User: The target is an Activator of Hsp90 ATPase 1 family protein from the Terrabacteria group.

Target sequence: MNKATVIARPSEQNIIIERVFDAPRDKVFAAMTQKDKIEQWWIGPGYDVHVERLDVRDGGSWKFVQRNKEGHEFSFHGVFHYISPECIIQTTEFDGLPESGHVGLEKMELFDLGNGKTKLISTGTFMSVADRDGMLQSGMEEGMQQTYARLDEVLQEMK

Starting minibinder sequence: DEEELEKKFKAFPFYPFHLPFYVFFSFLKKYKEDKKNGKVNGRQKEKYKKKLKIFLIFAKDYEDSLN

Predicted complex (target, then binder):
């Protein structure tokens, strides 16, 4: 079973995630950049996700809106700074906080391993060590494993 | 209570919500500290209410998803 590895060193501002997917790189990239695919895996339980904006290019912006059964909305948005089949660099910010500035910068590198497999190395960098440590201490690893397990399901159906 | 709520959020199965959760609980901790020290004004009370409302909704939705 594929399981992600989380690497985080004391006093650094990053979290590094490594994970192998049983899919070719072009399918992994497509699942990360296509509206209908994102809406299948970039979701929390009890929510529907809608891709409101997705401009997949250098300088393009994105916004994903999560909506529960009662119509409460929460959203994330960001900007793509670099897009290629091998590397996505983007920002991410949650919109529901009364203060802004808790932005993450993520570099997602996709490596073709051959035999229909892809390795992801995701380097997430936070505005402060406190934000980074808070993300880790919040228990994010379990949620990350489940999020990527949902991506596995999407990839398996992309034949 | 807040400790029980925080435990529930640690198991939340969608990792992008974890930074918002951390920011919320950091704000709550600071708010309680400022209130104890007599440093809370109306603007700070309003921020607390907004953050609490948001995360009570998340907590309820998460609890419902476990059933």
């Amino acid at each position: 079973m594929n399981k992600a590895t989380v690497i985080a060193r004391p006093s650094e501002q990053n979290i590094i995630i490594e994970r192998v997917f049983d899919a070719p790189r072009d399918k992994v990239f497509a699942a990360m950049t296509q509206k209908d695919k994102i809406e299948q895996w970039w979701i929390g339980p009890g929510y529907d996700v809608h891709v409101e904006r997705l401009d997949v290019r250098d300088g393009g912006s994105w916004k994903f809106v999560q909506r529960n059964k009662e119509g409460h909305e929460f959203s994330f948005h960001g900007v793509f700074h670099y897009i290629s089949p091998e590397c996505i660099i983007q920002t991410t910010e949650f919109d529901g906080l009364p203060e802004s500035g808790h932005v993450g910068l993520e570099k997602m590198e996709l490596f073709d391993l051959g035999n229909g497999k892809t390795k992801l190395i995701s380097t997430g960098t936070f505005m402060s060590v406190a934000d980074r440590d808070g993300m880790l201490q919040s228990g994010m690893e379990e949620g990350m494993q489940q999020t990527y397990a949902r991506l596995d399901e999407v990839l398996q159906e992309m034949k | 209570d807040e400790e029980e709520l925080e435990k529930k959020f640690k198991a939340f199965p969608f990792y992008p919500f974890h930074l918002p959760f951390y920011v919320f609980f950091s704000f709550l901790k600071k708010y309680k500290e400022d209130k104890k020290n007599g440093k809370v004004n109306g603007r700070q009370k309003e921020k607390y209410k907004k953050k609490l409302k948001i995360f009570l909704i998340f907590a309820k939705d998460y609890e419902d998803s476990l059933n």

Reply: All structures and binding verdicts here come from computed predictions of the interface, not from measurements.

User: What does P13N/F14H do to the starting binder?

Reply: The predicted effect is negative. Both changes put polar side chains into a binder loop. Neither this design nor the start docks with any confidence, so contacts cannot explain the difference.

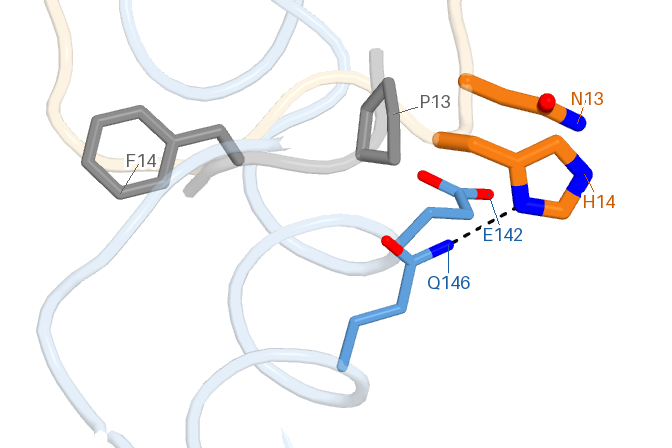
P13N/F14H near target E142 and Q146, with the old binder laid onto the new pose, old side chains in gray, new ones in orange and target residues in blue. In every panel, a dashed line is a polar contact in that particular model; the discussion ignores those that don't recur across predictions.

User: What about F12L/L19I?

Reply: This also has a negative predicted effect. The binder loses an aromatic ring in the loop and gains a beta-branched side chain in helix 2, and its placement remains uncertain.

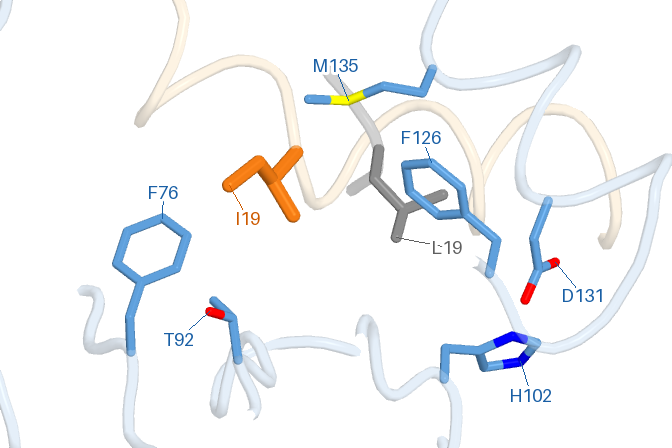
L19I with target F76, T92, H102, F126 and M135.

User: And F14N alone?

Reply: The effect is predicted to be negative. A small amide replaces the hydrophobic ring in the binder's loop, but there is no dependable pose to show why that matters.

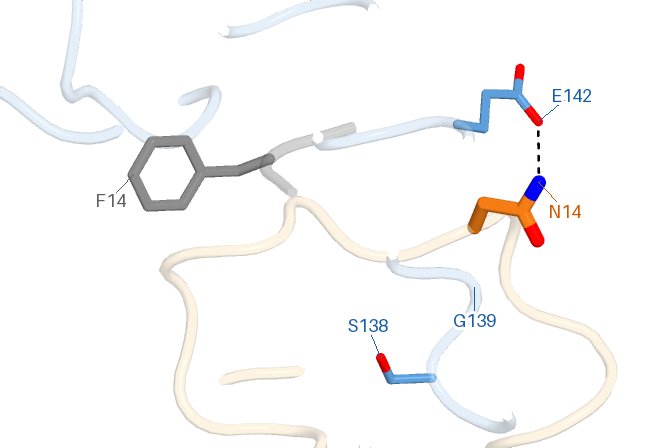
F14N near target S138, G139 and E142, with the old binder laid onto the new pose.

User: How does F17L/F55L fare?

Reply: Its predicted effect is negative. Leucine keeps these positions in binder helices 2 and 3 hydrophobic while reducing their bulk. The complex is still too uncertain to interpret.

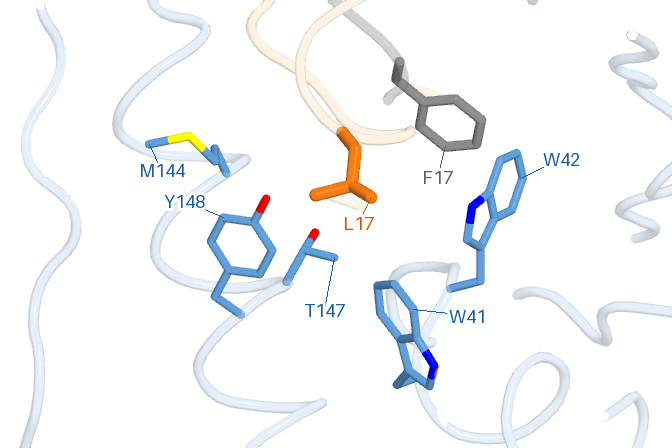
F17L near target W41, W42, M144, T147 and Y148, with the old binder laid onto the new pose.

User: What happens with F58Y?

Reply: The predicted effect is negative, so the start remains the best design so far. The change adds only a hydroxyl to a ring in binder helix 3, and no reliable docking emerges.

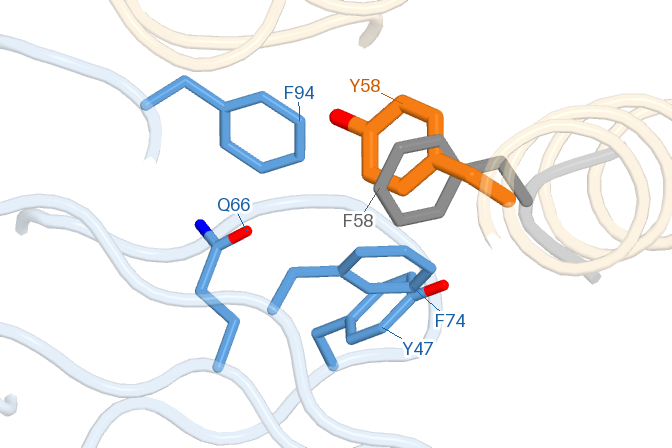
F58Y with target Y47, Q66, F74 and F94.

User: What does Y22G do?

Reply: It has a positive predicted effect, making this the best design so far. The binder now takes a confident pose, with its G22 in helix 2 just grazing target G134, M135 and S138. Glycine usually costs a helix some stability, but it also allows a close approach. A plausible inference is that tyrosine is too bulky to fit against this target helix.

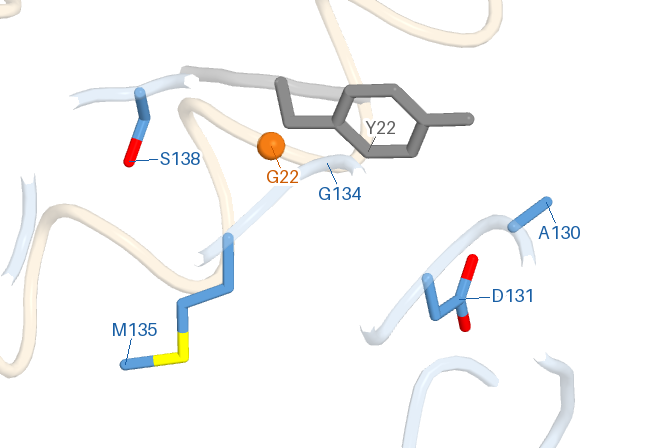
Y22G with target A130, D131, G134, M135 and S138.

User: With Y22G carried forward, what about K10N?

Reply: The predicted effect is strongly negative. K10, in binder helix 1, only brushes target S138, G139 and E142, yet with asparagine the confident pose disappears. Lysine may offer a useful charge near E142 or support the helix better, though such light contacts hardly explain so large a drop.

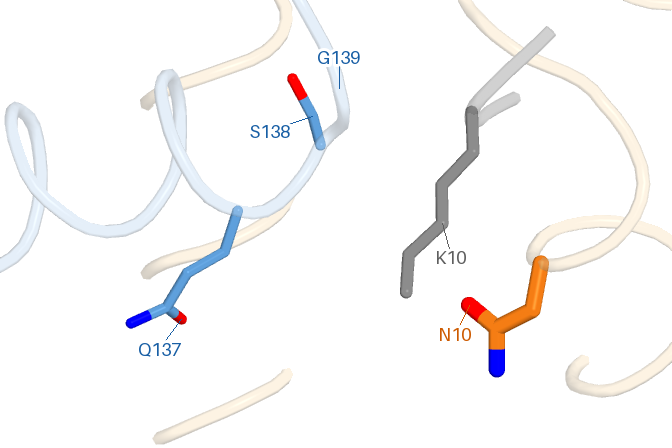
K10N near target Q137, S138 and G139, with the variant laid onto the earlier design's pose.

User: How does H18N/I57N compare with the best design so far?

Reply: It has a large negative predicted effect. Binder H18, in helix 2, lies against target M135, S138, G139 and M140, hydrogen bonding to both the side chain and backbone of S138. Binder I57, in helix 3, rests on target H72 and F74. With two asparagines, the binder has no reliable placement. Lost hydrogen bonds or lost hydrophobic packing could each be responsible.

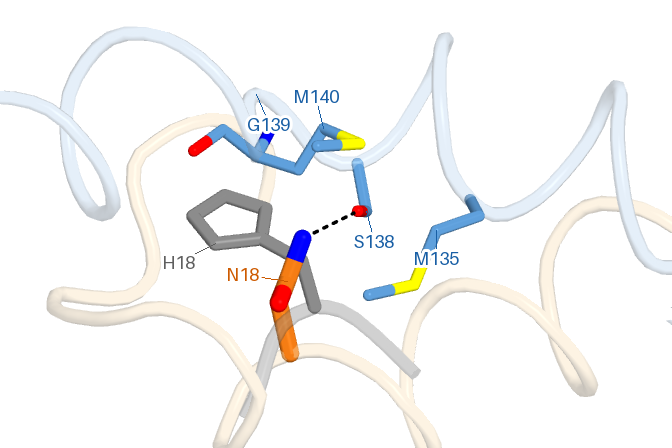
H18N with target M135, S138, G139 and M140.

User: And K10L/P13Q?

Reply: Here too the predicted effect is strongly negative, and the docking becomes uncertain. The binder gives up the charge of K10 along with P13, which sits against target P45 and Q146. Proline may hold the binder's loop in a suitable shape, but position 10 is already sensitive by itself, so the blame cannot be assigned.

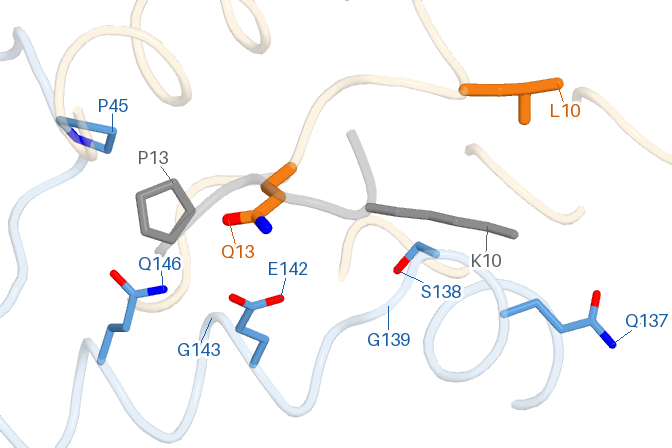
K10L/P13Q near target P45, S138, E142 and Q146, with the variant laid onto the earlier design's pose.

User: What comes of K50Q?

Reply: The predicted effect is about neutral, and the change is not kept. Lysine and glutamine at this position in binder helix 3 both lean on target P98, which suggests that the contact uses the side chain's carbon stem more than its charge.

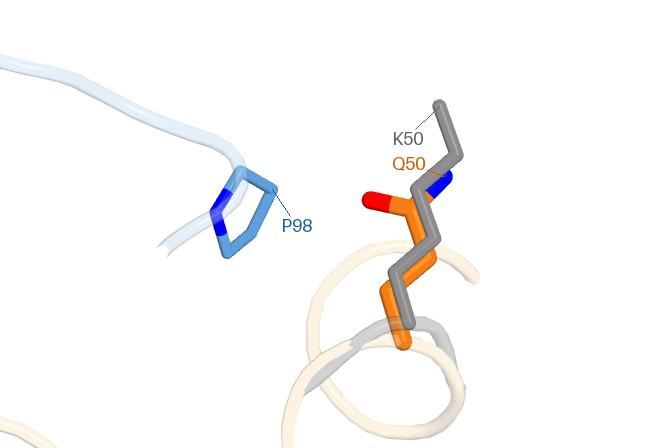
K50Q with target P98.

User: What about F14S?

Reply: The effect is predicted to be strongly negative. Binder F14 reaches from the loop to target W42, I43, G44, Q66 and T147, and with serine no trustworthy pose remains. In this particular sequence, the binder seems to rely on the packing that the ring supplies.

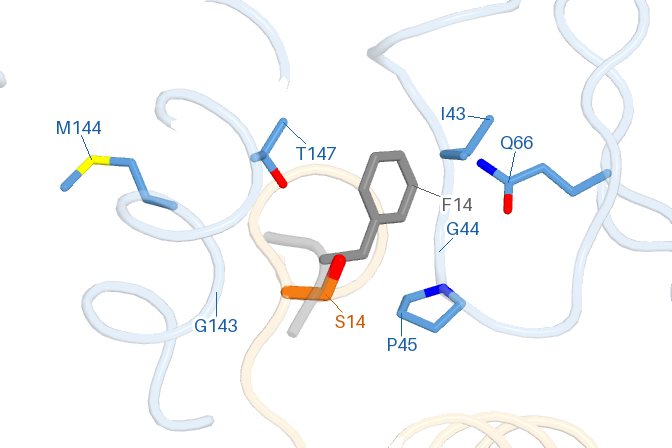
F14S with target I43, G44, P45, Q66 and T147.

User: How does P16Q/K51F do?

Reply: The predicted effect is positive, and both changes join Y22G in the best design so far. In binder helix 2, Q16 meets target W42 and F76 as the proline does. In helix 3, K51 touches target P98 and forms a salt bridge with E99, whereas F51 spreads across L97, P98 and E99.

Binder K47 takes over the salt bridge to target E99, binder P20 gains contact with target L97, and binder F14 loses target T147. The ring plausibly suits the hydrophobic part of this target loop while another lysine serves its charge, although neither change is tested alone.

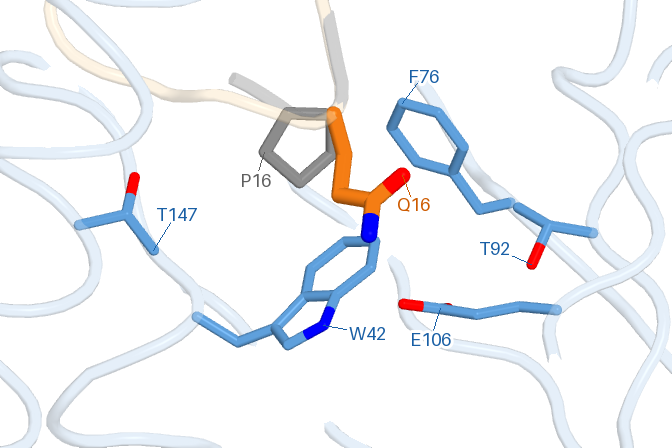
P16Q with target W42, F76, T92, E106 and T147.

User: From there, what does F14L/S65R do?

Reply: Its predicted effect is negative. Binder L14 keeps the phenylalanine's contacts with target W42, I43 and G44, and R65 in binder helix 3 meets target P45 as serine does. Elsewhere, binder L19 loses target M135 and binder F51 loses target E99. These small shifts do not clearly account for the result.

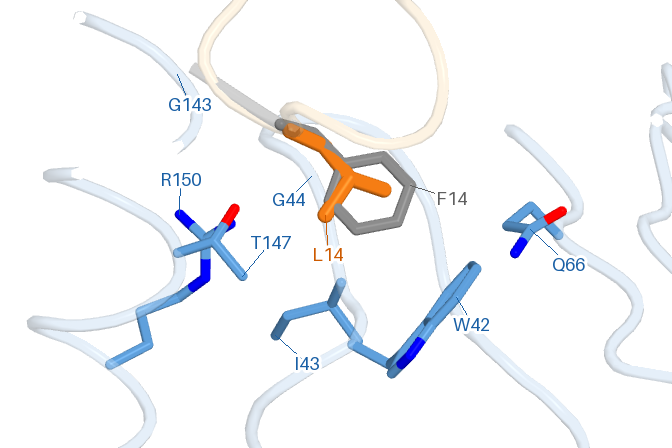
F14L with target W42, I43, G44, Q66 and T147.

User: And K47W?

Reply: That change has a negative predicted effect. Tryptophan in binder helix 3 still lies against target P98 and E99, but it cannot form the lysine's salt bridge. Binder R43 pairs with E99 instead, while binder L19 and F51 lose target M135 and E99, respectively. A positive charge at position 47 appears to suit this acidic spot better than a large ring.

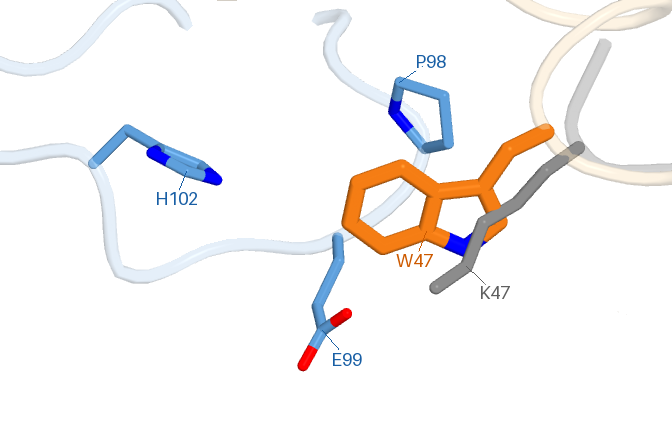
K47W with target P98, E99 and H102.

User: What happens with P20D/I57A?

Reply: The predicted effect is strongly negative. Binder P20, in helix 2, nestles among target F76, F94 and L97, and binder I57 rests on target F74. After the changes, the binder cannot be placed confidently. Burying a charge among hydrophobic residues is usually costly, and alanine offers less packing than isoleucine, so either change may contribute.

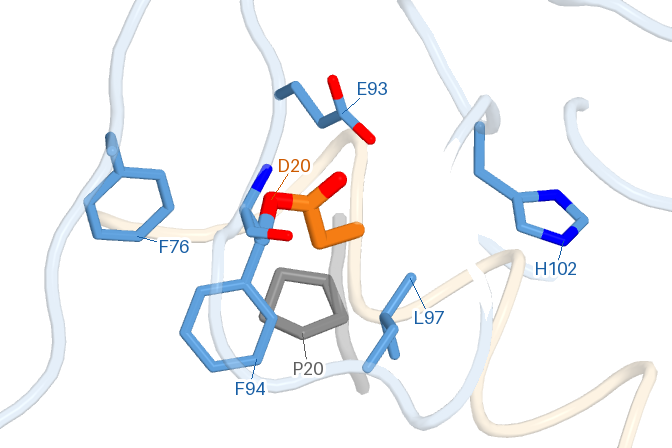
P20D with target F76, E93, F94, L97 and H102.

User: How about G22T/I57H?

Reply: A large negative effect is predicted, again with no dependable pose. Threonine adds a branched side chain where binder G22 skims target G134, M135 and S138, and histidine puts a more polar group where binder I57 meets target F74. Crowding, poorer hydrophobic packing or both could be the cause.

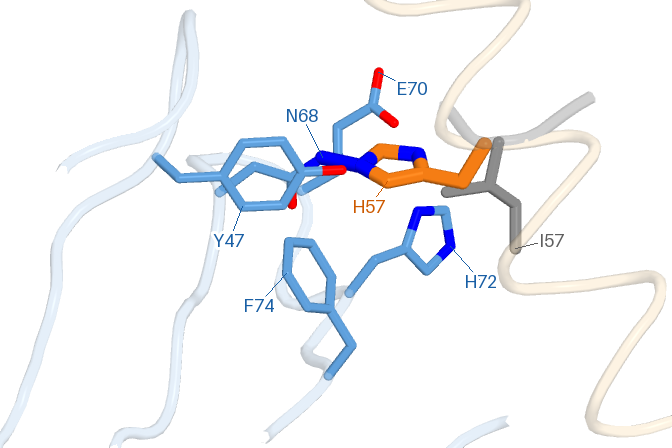
I57H with target Y47, N68, E70, H72 and F74.

User: What does F9L/F14S do?

Reply: The predicted effect is positive, and this becomes the best design so far. L9, in binder helix 1, only grazes target S138, as F9 does. Binder S14 trades the ring's packing against target W42, I43 and G44 for a hydrogen bond to the I43 backbone. Binder F17 gains target I43 and F94, and binder K10 settles against target S138. Binder L19, F51 and S65 lose target M135, E99 and P45, respectively.

F14S alone is strongly negative in the earlier design, so context matters. P16Q/K51F may anchor the binder well enough to let the loop use serine, or F9L may help. These designs do not separate the possibilities.

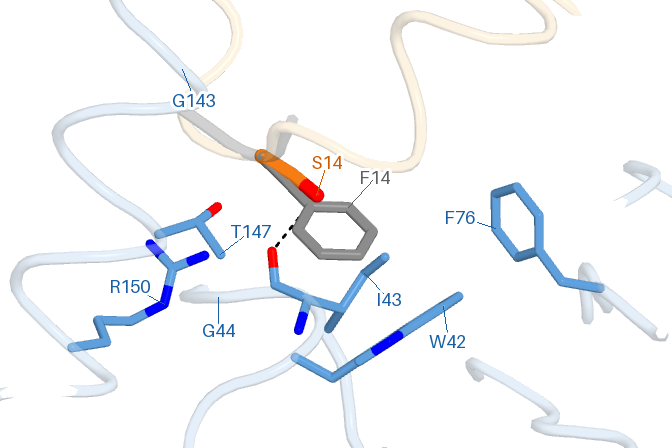
F14S with target W42, I43, G44, T147 and R150.

User: And F21V/S26V on top of that?

Reply: This pair has a positive predicted effect and is kept. Both positions are in binder helix 2. V21 sits against target S138, which F21 only brushes, and V26 replaces the serine's hydrogen bond to the backbone of target A130 with packing against that residue. Binder K47 and F51 also gain packing with target E99, and binder I54 with target L97. Compact hydrophobic side chains may seat the helix better, though the credit cannot be divided between them.

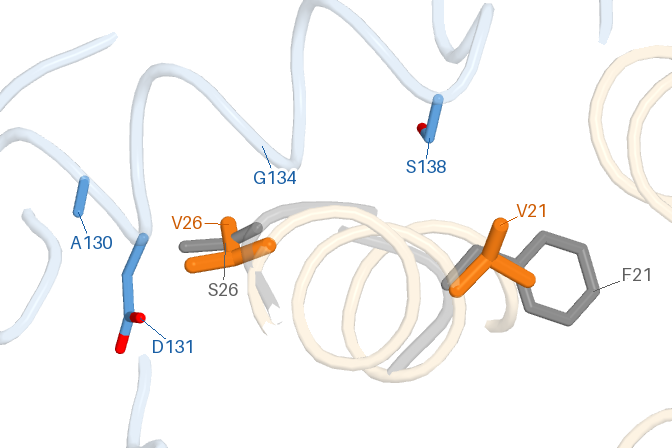
F21V/S26V with target A130, D131, G134 and S138.

User: Which design is best overall?

Reply: The one carrying F9L/F14S/P16Q/F21V/Y22G/S26V/K51F. Relative to the start, the predicted effect is strongly positive, and the modelled interface is confident.

Final sequence: DEEELEKKLKAFPSYQFHLPVGVFFVFLKKYKEDKKNGKVNGRQKEKYKKFLKIFLIFAKDYEDSLN

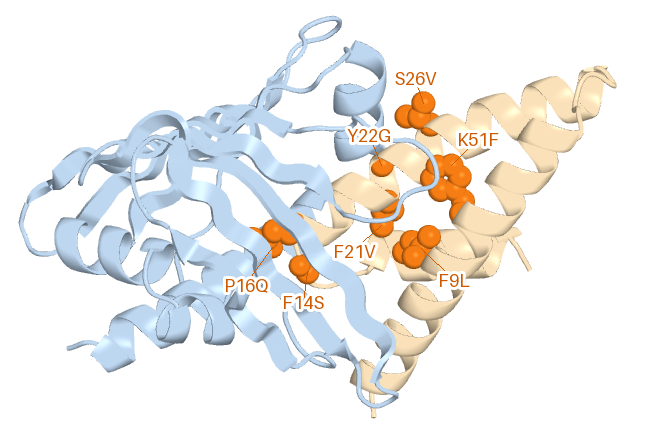
The whole final complex, with the target in pale blue, the binder in pale orange and side chains that differ from the start as orange spheres.

User: What does this target want from a binder?

Reply: The predictions favor a largely hydrophobic face built from binder helices 2 and 3. Binder F17, P20, I54, I57 and F58 together cover target F74, F76, F94 and L97, while binder Y15 and H18 lie against target M135 and M140, with H18 hydrogen bonding to target S138. Along the target helix from A130 to S138, they favor small binder residues: glycine at 22 and, taken together, valines at 21 and 26.

At the target's L97 to E99 loop, the favored design combines a ring at binder position 51 with a positive charge at 47. Binder position 14 can use either a packing ring or a serine that hydrogen bonds to target I43, depending on the rest of the sequence. Binder K60 pairs with target E70, and binder D61 hydrogen bonds to target Y47 and N68, though neither position is tested.

The predictions argue against tyrosine at binder position 22, asparagine at 10 and tryptophan at 47. Less directly, because the evidence comes from paired changes, they also discourage replacing binder P13 or H18, putting an acidic residue at 20, or making 57 small or polar.